Client: The target is the xanthine and CO dehydrogenases maturation factor (XdhC/CoxF family) from Paracoccaceae.

Target sequence: MVVFGEGPEADGFAMLAAAAGYPVARPDRARPEEIDPRSAVVLFFHDHERELDILTAALDSDAFWIGAQGSRTAHARRCEGLQDRGVAKPAIDRVRGPIGLIPGTRDPRVLSISVLAEIIEAAR

Starting nanobody: QVQLQESGGGLVQPGGSLRLSCAASGSIRLILRMGWYRQTPGNQRELVATIPITGRTEYADSLKGRFTISRENAENTVYLQMNSLKPEDTAIYYCKYRIRIAPPDVEDYWGQGTQVTVSS

The predicted pose of the binder on its target:
Amino acid sequence: MVVFGEGPEADGFAMLAAAAGYPVARPDRARPEEIDPRSAVVLFFHDHERELDILTAALDSDAFWIGAQGSRTAHARRCEGLQDRGVAKPAIDRVRGPIGLIPGTRDPRVLSISVLAEIIEAAR
Amino acid sequence: QVQLQESGGGLVQPGGSLRLSCAASGSIRLILRMGWYRQTPGNQRELVATIPITGRTEYADSLKGRFTISRENAENTVYLQMNSLKPEDTAIYYCKYRIRIAPPDVEDYWGQGTQVTVSS
């Protein structure tokens, strides 16, 4: 798991994934050559510019799952931001959002379980 | 099963142009990256150009400006436009696709190679 962001959502997800036995990295930037095909990339960010920089780089990687926390409206705005940066539509379509199998949760612990389950399902 | 079909190579005079193409067919879930490489006898294959799914092309430094990589998403085809060809460009050109057939794994597929010869 490659986890980006700061705060209770990012920390909680990283702890849960590690407890479940997954390798967890929390780099400060996405380096696509260091993100392998068996990696999932998860963003828990509130800073739009840093989020788009990380997504743009992550979309050049082989990661099997790339997702970012946010509402449907935030996801739509995110996709527009990627398009404005010149990212091709097939790459933009790789970005999952809203993330997690359980819709509409506010609880960071429920979100962490919901997102981890989605990632595990995607690897099957 | 994925198959790559290259075309467009041949013999050309210095200063001339060629357009290489490579079409992918078969069971393809996601094409992550397409590219062109070239090889002369006794040497390793060297990068010419790549185009990732994001569309942010990369070129070998010495070739920038003369060669242009592009892709046709609807037909899973990558092109290499080669202009101002020099005898040093003589090589076998290979296309390479990086493809996800089934998550999580990816595989690299190589074309058979197409000869480009620039006669001095």
């Amino acid at each position: 798991m490659v986890v980006f962001g700061e705060g209770p959502e990012a920390d909680g997800f990283a702890m849960l994934a590690a407890a479940a036995g997954y390798p967890v990295a929390r780099p400060d930037r996405a380096r696509p050559e260091e993100i392998d095909p068996r990696s999932a990339v998860v963003l828990f960010f509130h800073d739009h510019e840093r989020e788009l920089d990380i997504l743009t780089a992550a979309l050049d990687s082989d990661a099997f799952w790339i997702g970012a926390q946010g509402s449907r409206t935030a996801h739509a705005r995110r996709c527009e931001g990627l398009q404005d940066r010149g990212v091709a539509k097939p790459a933009i379509d790789r970005v999952r959002g809203p993330i997690g199998l359980i819709p509409g949760t506010r609880d960071p612990r429920v979100l962490s379980i919901s997102v981890l389950a989605e990632i595990i399902e995607a690897a099957r | 099963q994925v198959q790559l079909q290259e075309s467009g190579g041949g013999l050309v005079q210095p200063g001339g142009s060629l357009r290489l193409s490579c079409a992918a067919s078969g069971s393809i879930r996601l094409i992550l990256r397409m590219g062109w490489y070239r090889q002369t006898p006794g040497n390793q294959r060297e990068l010419v150009a790549t185009i990732p799914i994001t569309g942010r092309t990369e070129y070998a430094d010495s070739l920038k400006g003369r060669f242009t990589i592009s892709r046709e998403n609807a037909e899973n085809t990558v092109y290499l436009q080669m202009n101002s060809l020099k005898p040093e460009d003589t090589a076998i050109y290979y296309c390479k696709y990086r493809i996800r057939i089934a998550p999580p794994d990816v595989e690299d597929y190589w074309g058979q190679g197409t000869q480009v010869t620039v006669s001095s």

Consultant: The structures and binding changes we discuss are computed predictions, not experimental observations.

Client: Numbering each chain sequentially, what does L32R/P104G do to the nanobody?

Consultant: It is predicted to bind far more weakly. In the parent, our best design so far, Leu32 in CDR1 rests against the target's Asp62, and Pro104 in CDR3 against its Arg38 and Phe64. Both nonpolar side chains go at once, and the variant has no reliable modelled pose, so neither edit can be singled out.

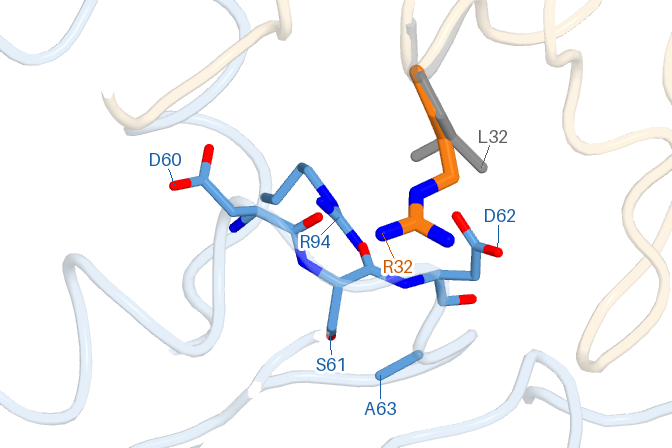
L32R laid onto the parent's pose near target Asp62 and Arg94, with the old side chain gray, the new one orange and target residues blue. Here and below, any dashes link polar atoms that lie close in one sampled model; the text goes by what most predictions agree on, which may be fewer bonds.

Client: And L32E alone?

Consultant: That is expected to reduce affinity sharply, again without a dependable pose. Glutamate would put a negative charge where leucine touches the target's negative Asp62, so repulsion is a plausible cause.

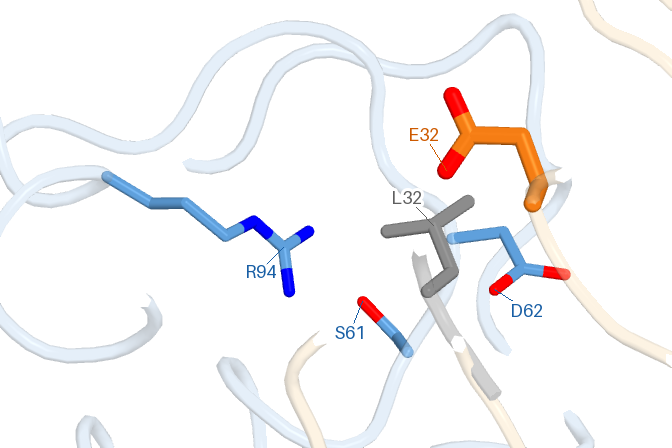
L32E with target Ser61, Asp62 and Arg94.

Client: What about L32D/P52I?

Consultant: The pair is predicted to destabilize the complex greatly, and its placement is uncertain. Aspartate could meet the same repulsion as glutamate, but Pro52 in CDR2, which only grazes the target's Asp60, changes too, so the cause is unresolved.

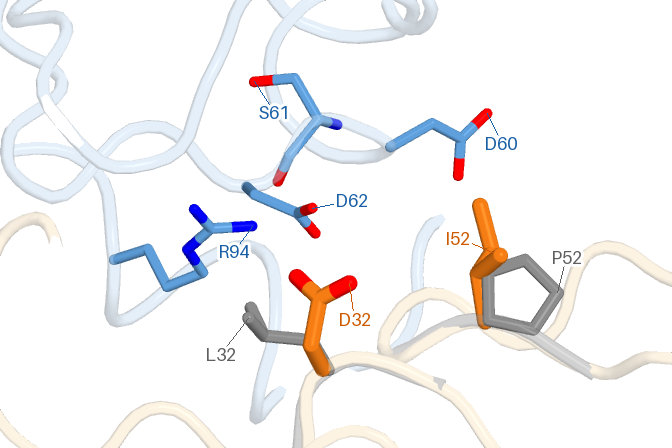
L32D/P52I laid onto the parent's pose, with target Asp60, Ser61, Asp62 and Arg94.

Client: How does M34V/I99V compare?

Consultant: It is a better predicted binder and becomes the parent. Neither position 34 in CDR1 nor 99 in CDR3 touches the target consistently, before or after, so contacts don't explain the gain. The smaller valines might alter how the loops are supported, but their contributions can't be separated.

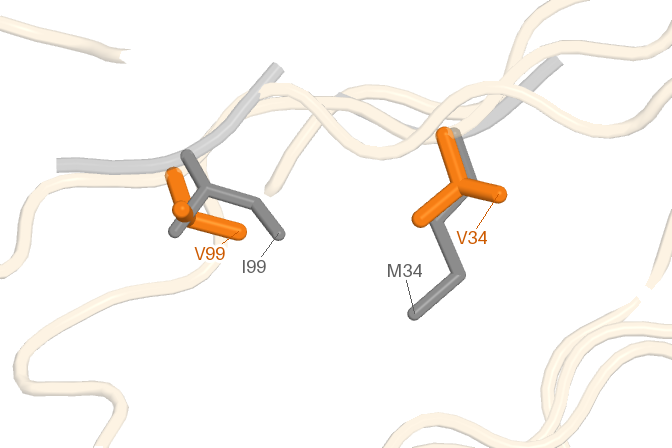
M34V/I99V, with no target residue close enough to draw.

Client: What happens with L32Y?

Consultant: The variant is predicted to bind more weakly. Tyrosine keeps leucine's contact with the target's Asp62 and reaches Arg94, while binder Pro103 picks up Ala123. However, binder Thr54 leaves the target's Val87, and binder Arg100 loses its hydrogen bond to the Ala63 backbone as it moves away from Arg94. The larger ring may displace useful contacts nearby.

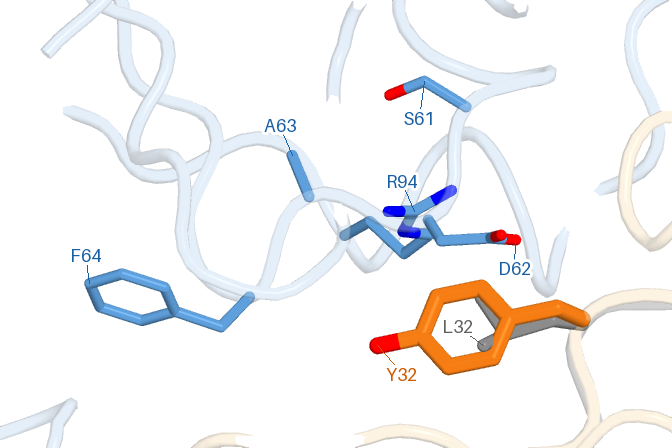
L32Y with target Asp62, Ala63, Phe64 and Arg94.

Client: And V106A, in CDR3?

Consultant: Predicted binding is essentially unchanged, so the parent stays. Alanine touches the target's Pro37 just as valine does, suggesting that a small side chain is enough here.

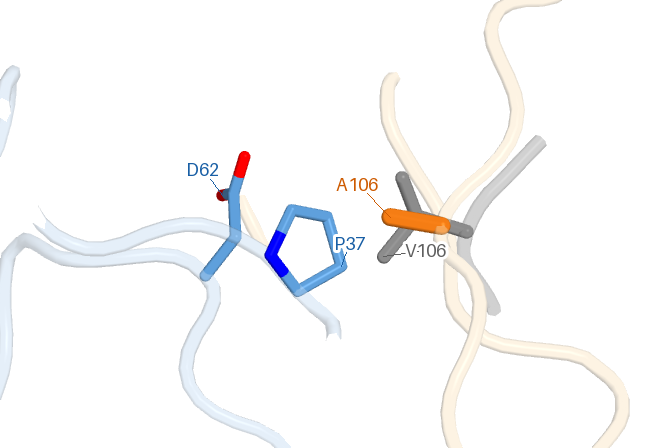
V106A with target Pro37 and Asp62.

Client: How about V106I?

Consultant: It is predicted to impair binding. Isoleucine keeps valine's contact with the target's Pro37 and extends to Asp62. The added bulk may crowd that aspartate, though the contacts alone don't establish why it does worse.

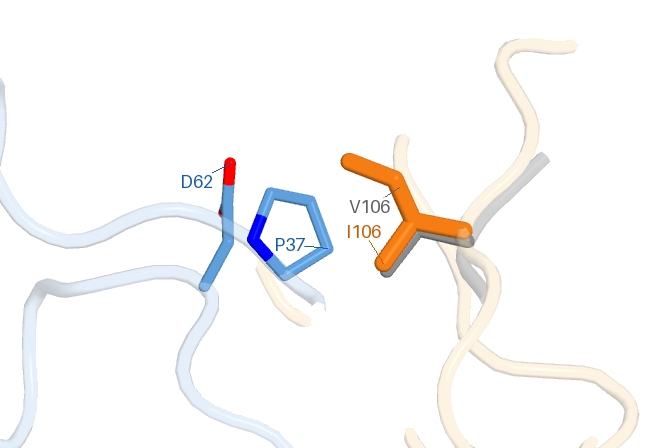
V106I with target Pro37 and Asp62.

Client: What does L32I do?

Consultant: It makes a poorer predicted binder. Where leucine sits against the target's Asp62, isoleucine only brushes Ser61 and Asp62, and a contact gained between binder Arg56 and target Thr56 doesn't compensate. These side chains are isomers, but isoleucine branches closer to the backbone, so shape seems to matter as well as hydrophobicity.

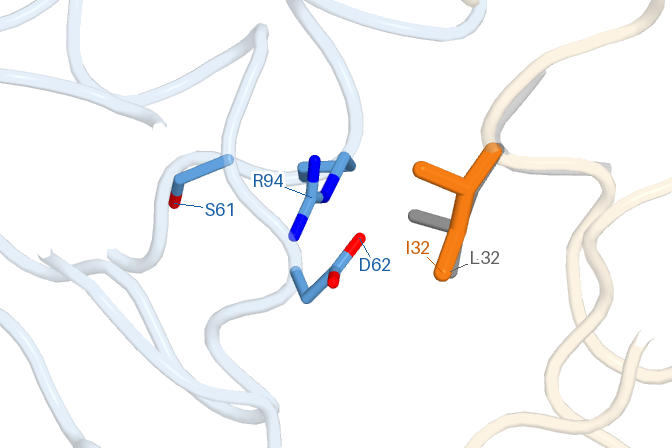
L32I with target Ser61, Asp62 and Arg94.

Client: And L32G/V106I?

Consultant: That is expected to reduce affinity greatly, and no trustworthy pose emerges. Glycine removes the side chain that meets the target's Asp62, while position 106, by Pro37, grows. V106I alone carries a smaller predicted penalty, so losing the leucine probably adds to the damage.

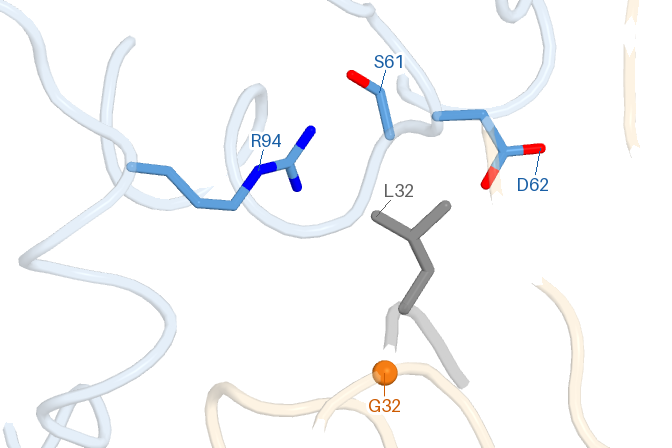
L32G, with the variant laid onto the parent's pose beside target Ser61, Asp62 and Arg94.

Client: What about P104L?

Consultant: This variant is predicted to bind more tightly and is carried forward as the parent. Leucine keeps proline's contacts with the target's Arg38 and Phe64 and adds Ala123. Binder Pro103 now lies against Ala123 and Arg124, and binder Val106 reaches Asp62. The salt bridge from binder Asp105 to target Arg38 is lost, but broader nonpolar packing apparently outweighs it.

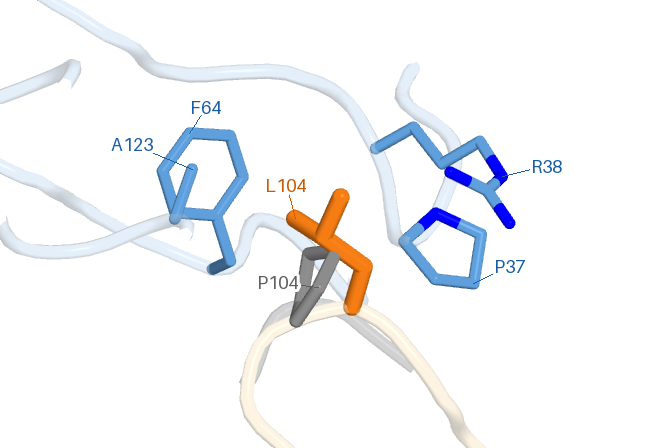
P104L with target Pro37, Arg38, Phe64 and Ala123.

Client: How does G55V, in CDR2, fare?

Consultant: It is predicted to destabilize the complex severely. Valine presses on the target's Ala88, which glycine hardly touches, but neighboring binder Thr54 loses its backbone-to-backbone hydrogen bond with that residue. Binder Val106 also leaves the target's Asp62. Glycine's small size and backbone freedom probably let CDR2 approach closely enough to form the bond.

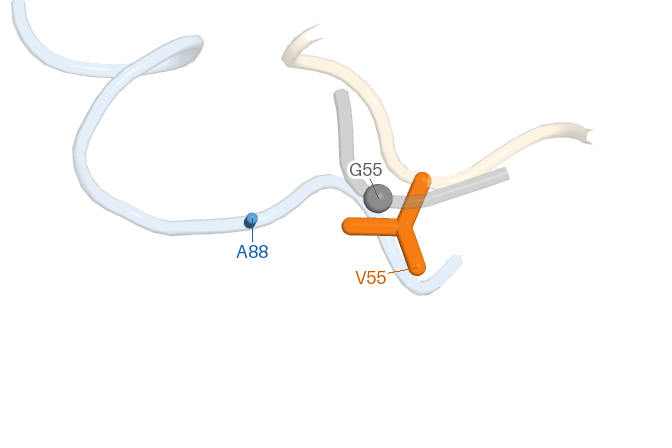
G55V with target Ala88.

Client: And P52F?

Consultant: It is expected to enhance affinity, making it the new parent. Phenylalanine lies against the target's Asp60, which proline only skims. Asp60 also gains a hydrogen bond from the binder's Thr54 backbone and a salt bridge with binder Arg56. At the target's Asp62, binder Arg33 forms a salt bridge while Val106 loses contact. The ring may seat the loop so that its polar neighbors engage better.

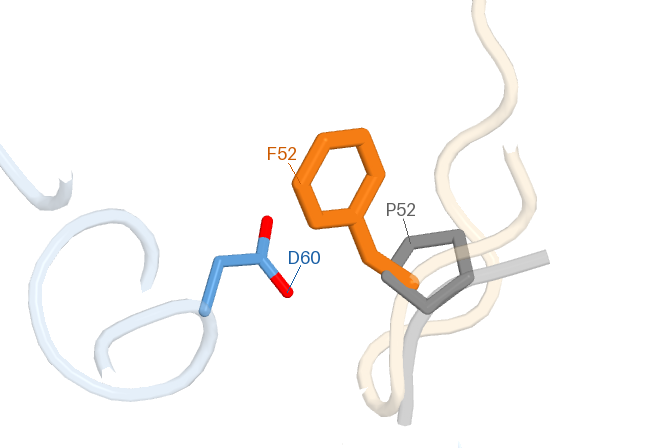
P52F with target Asp60.

Client: What does L32E do in this parent?

Consultant: It is a much poorer predicted binder here too. Glutamate forms a salt bridge with the target's Arg94, but replaces leucine's packing on Asp62 with a close approach of like charges. Binder Thr54 loses its packing and backbone hydrogen bond to Asp60, and binder Arg98 its packing on Asp62, although binder Arg100 gains a hydrogen bond to the Pro37 backbone. Repulsion and disturbed neighbors seem to cost more than the new bonds return.

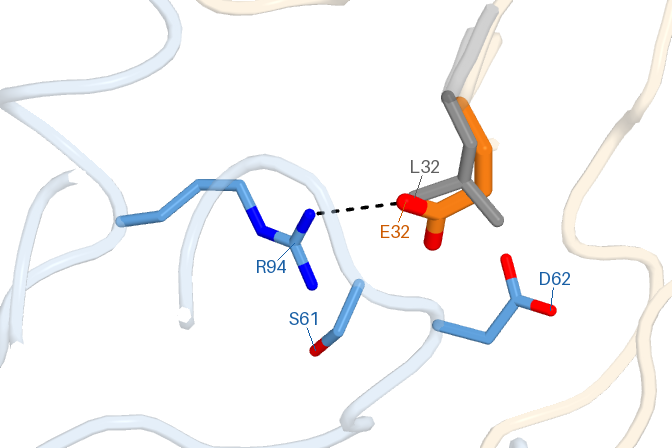
L32E with target Ser61, Asp62 and Arg94.

Client: What about R33K/V106W?

Consultant: Together they are predicted to impair binding heavily. Lys33 keeps arginine's charge but loses its salt bridge with the target's Asp62. Trp106 retains the Pro37 contact, leans on Asp62 and hydrogen-bonds to its backbone, while binder Leu32 gains Asp60 and Ser61. Binder Arg100 loses its own bond to the Asp62 backbone and its Phe64 contact, and binder Arg98 no longer packs against Asp62. Crowding by tryptophan would fit the V106I result, but the lysine could matter as much.

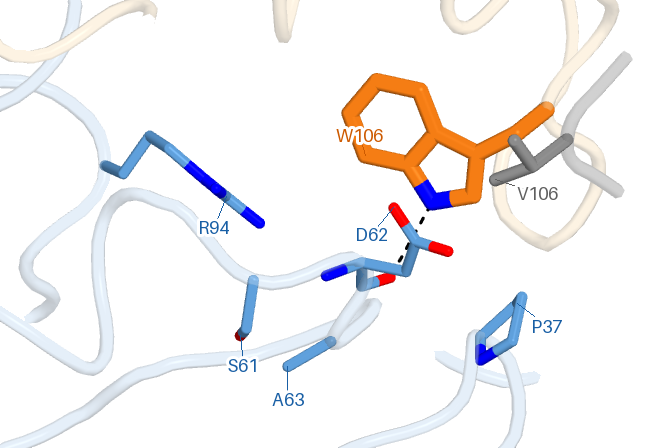
V106W with target Pro37, Ser61, Asp62, Ala63 and Arg94.

Client: And P103V?

Consultant: Predicted affinity stays about level, and the parent is kept. Valine holds proline's contact with the target's Ala123 but not Arg124, and binder Arg98 loses its packing on Asp62. Those lost contacts appear to matter little on their own.

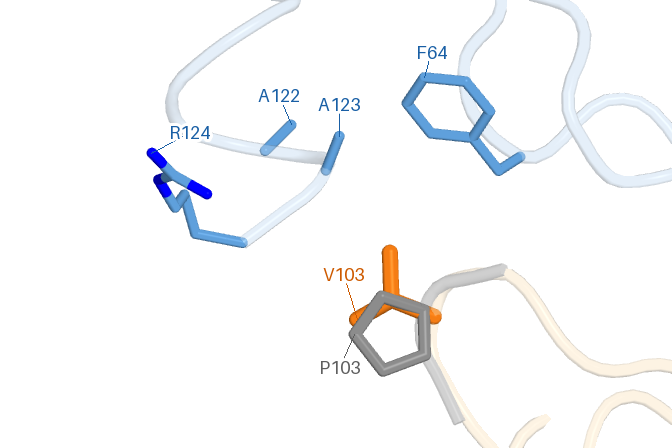
P103V with target Phe64, Ala122, Ala123 and Arg124.

Client: How does L30H, in CDR1, compare?

Consultant: It is predicted to bind more weakly. Leucine rests on the target's Arg94, whereas histidine makes no lasting contact. Binder Ile53 also leaves Arg94, and binder Thr54 loses its packing and backbone hydrogen bond to Asp60. The nonpolar stretch of arginine's side chain seems to suit leucine better than a polar ring.

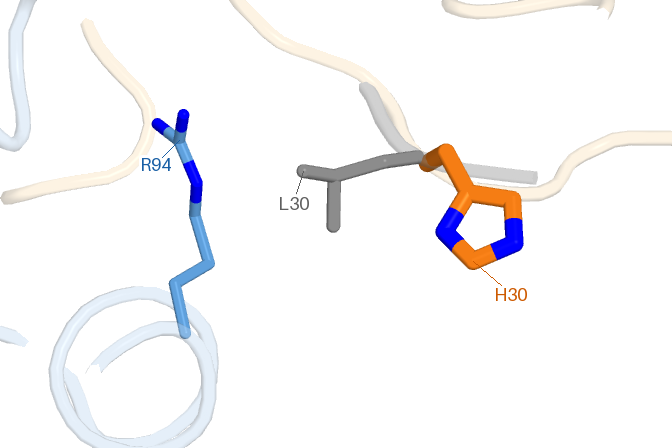
L30H with target Arg94.

Client: What happens with F52N/R100F?

Consultant: The complex is predicted to be strongly destabilized, with no convincing pose. Asparagine removes the binder's ring from the target's Asp60. Phenylalanine at 100 cannot supply arginine's side-chain hydrogen bonds, and the parent's Arg100 bonds to the target backbone at Asp62 and Ala63. Either edit could be responsible.

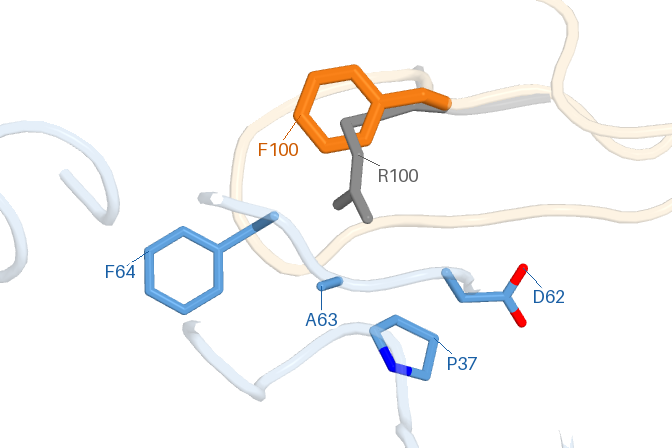
R100F, with the variant laid onto the parent's pose beside target Pro37, Asp62, Ala63 and Phe64.

Client: And R100W by itself?

Consultant: It is expected to reduce affinity substantially. Tryptophan keeps the contact with the target's Phe64 and removes a positive charge from near Arg94, but loses the hydrogen bonds to the Asp62 and Ala63 backbone. Those bonds seem to be worth more than relief from repulsion.

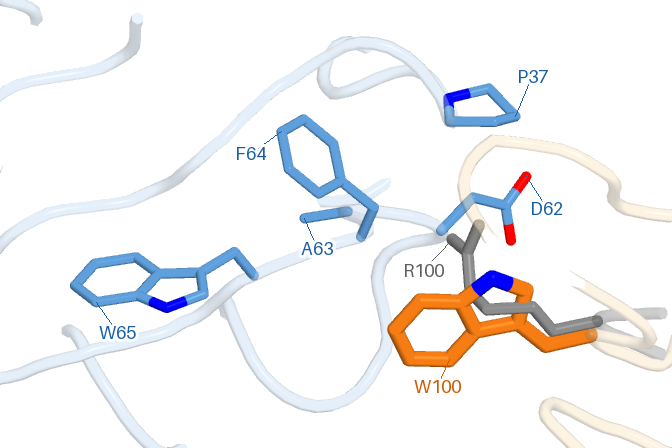
R100W with target Pro37, Asp62, Ala63, Phe64 and Trp65.

Client: Which design is best overall?

Consultant: The one carrying M34V/P52F/I99V/P104L. It is predicted to bind far more tightly than the starting nanobody, and its interface is modelled with confidence.

Final sequence: QVQLQESGGGLVQPGGSLRLSCAASGSIRLILRVGWYRQTPGNQRELVATIFITGRTEYADSLKGRFTISRENAENTVYLQMNSLKPEDTAIYYCKYRVRIAPLDVEDYWGQGTQVTVSS

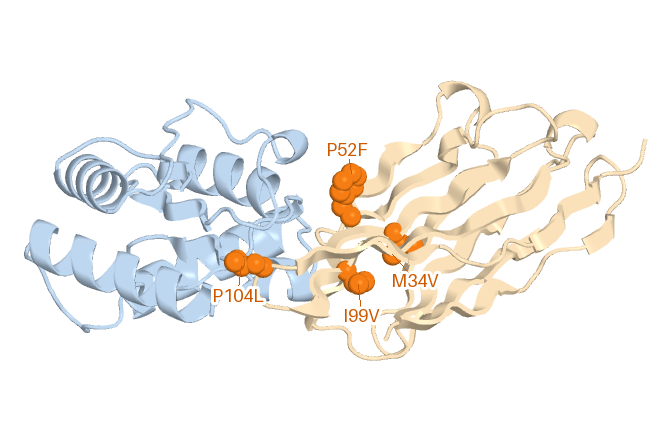
The whole final complex, with the target pale blue, the binder pale orange and side chains that differ from the start as orange spheres.

Client: So what does this target want from a binder?

Consultant: The predictions favor close packing and polar partners around the target's Asp60 and Asp62. At Asp62, that means binder Leu32 for shape, Arg33 and Arg98 for salt bridges, and Arg100 for hydrogen bonds to the backbone there and at Ala63. At Asp60, they favor binder Phe52, supported by hydrogen bonds from Thr54 and a salt bridge from Arg56, with Gly55 apparently letting Thr54 pair with the target's Ala88 backbone.

Nonpolar side chains suit the surrounding surface: binder Leu30 and Ile53 against the target's Arg94, and binder Leu104 across its Arg38, Phe64 and Ala123. Binder position 106 can be valine or alanine, and 103 proline or valine. The valines at 34 and 99 are favored as a pair, without steady target contact.

The predictions argue against negative charge or a different shape at binder position 32, histidine at 30, valine at 55, tryptophan at 100 and anything bulkier than valine at 106. An added contact tends not to pay when it costs the backbone hydrogen bonds of Thr54 or Arg100.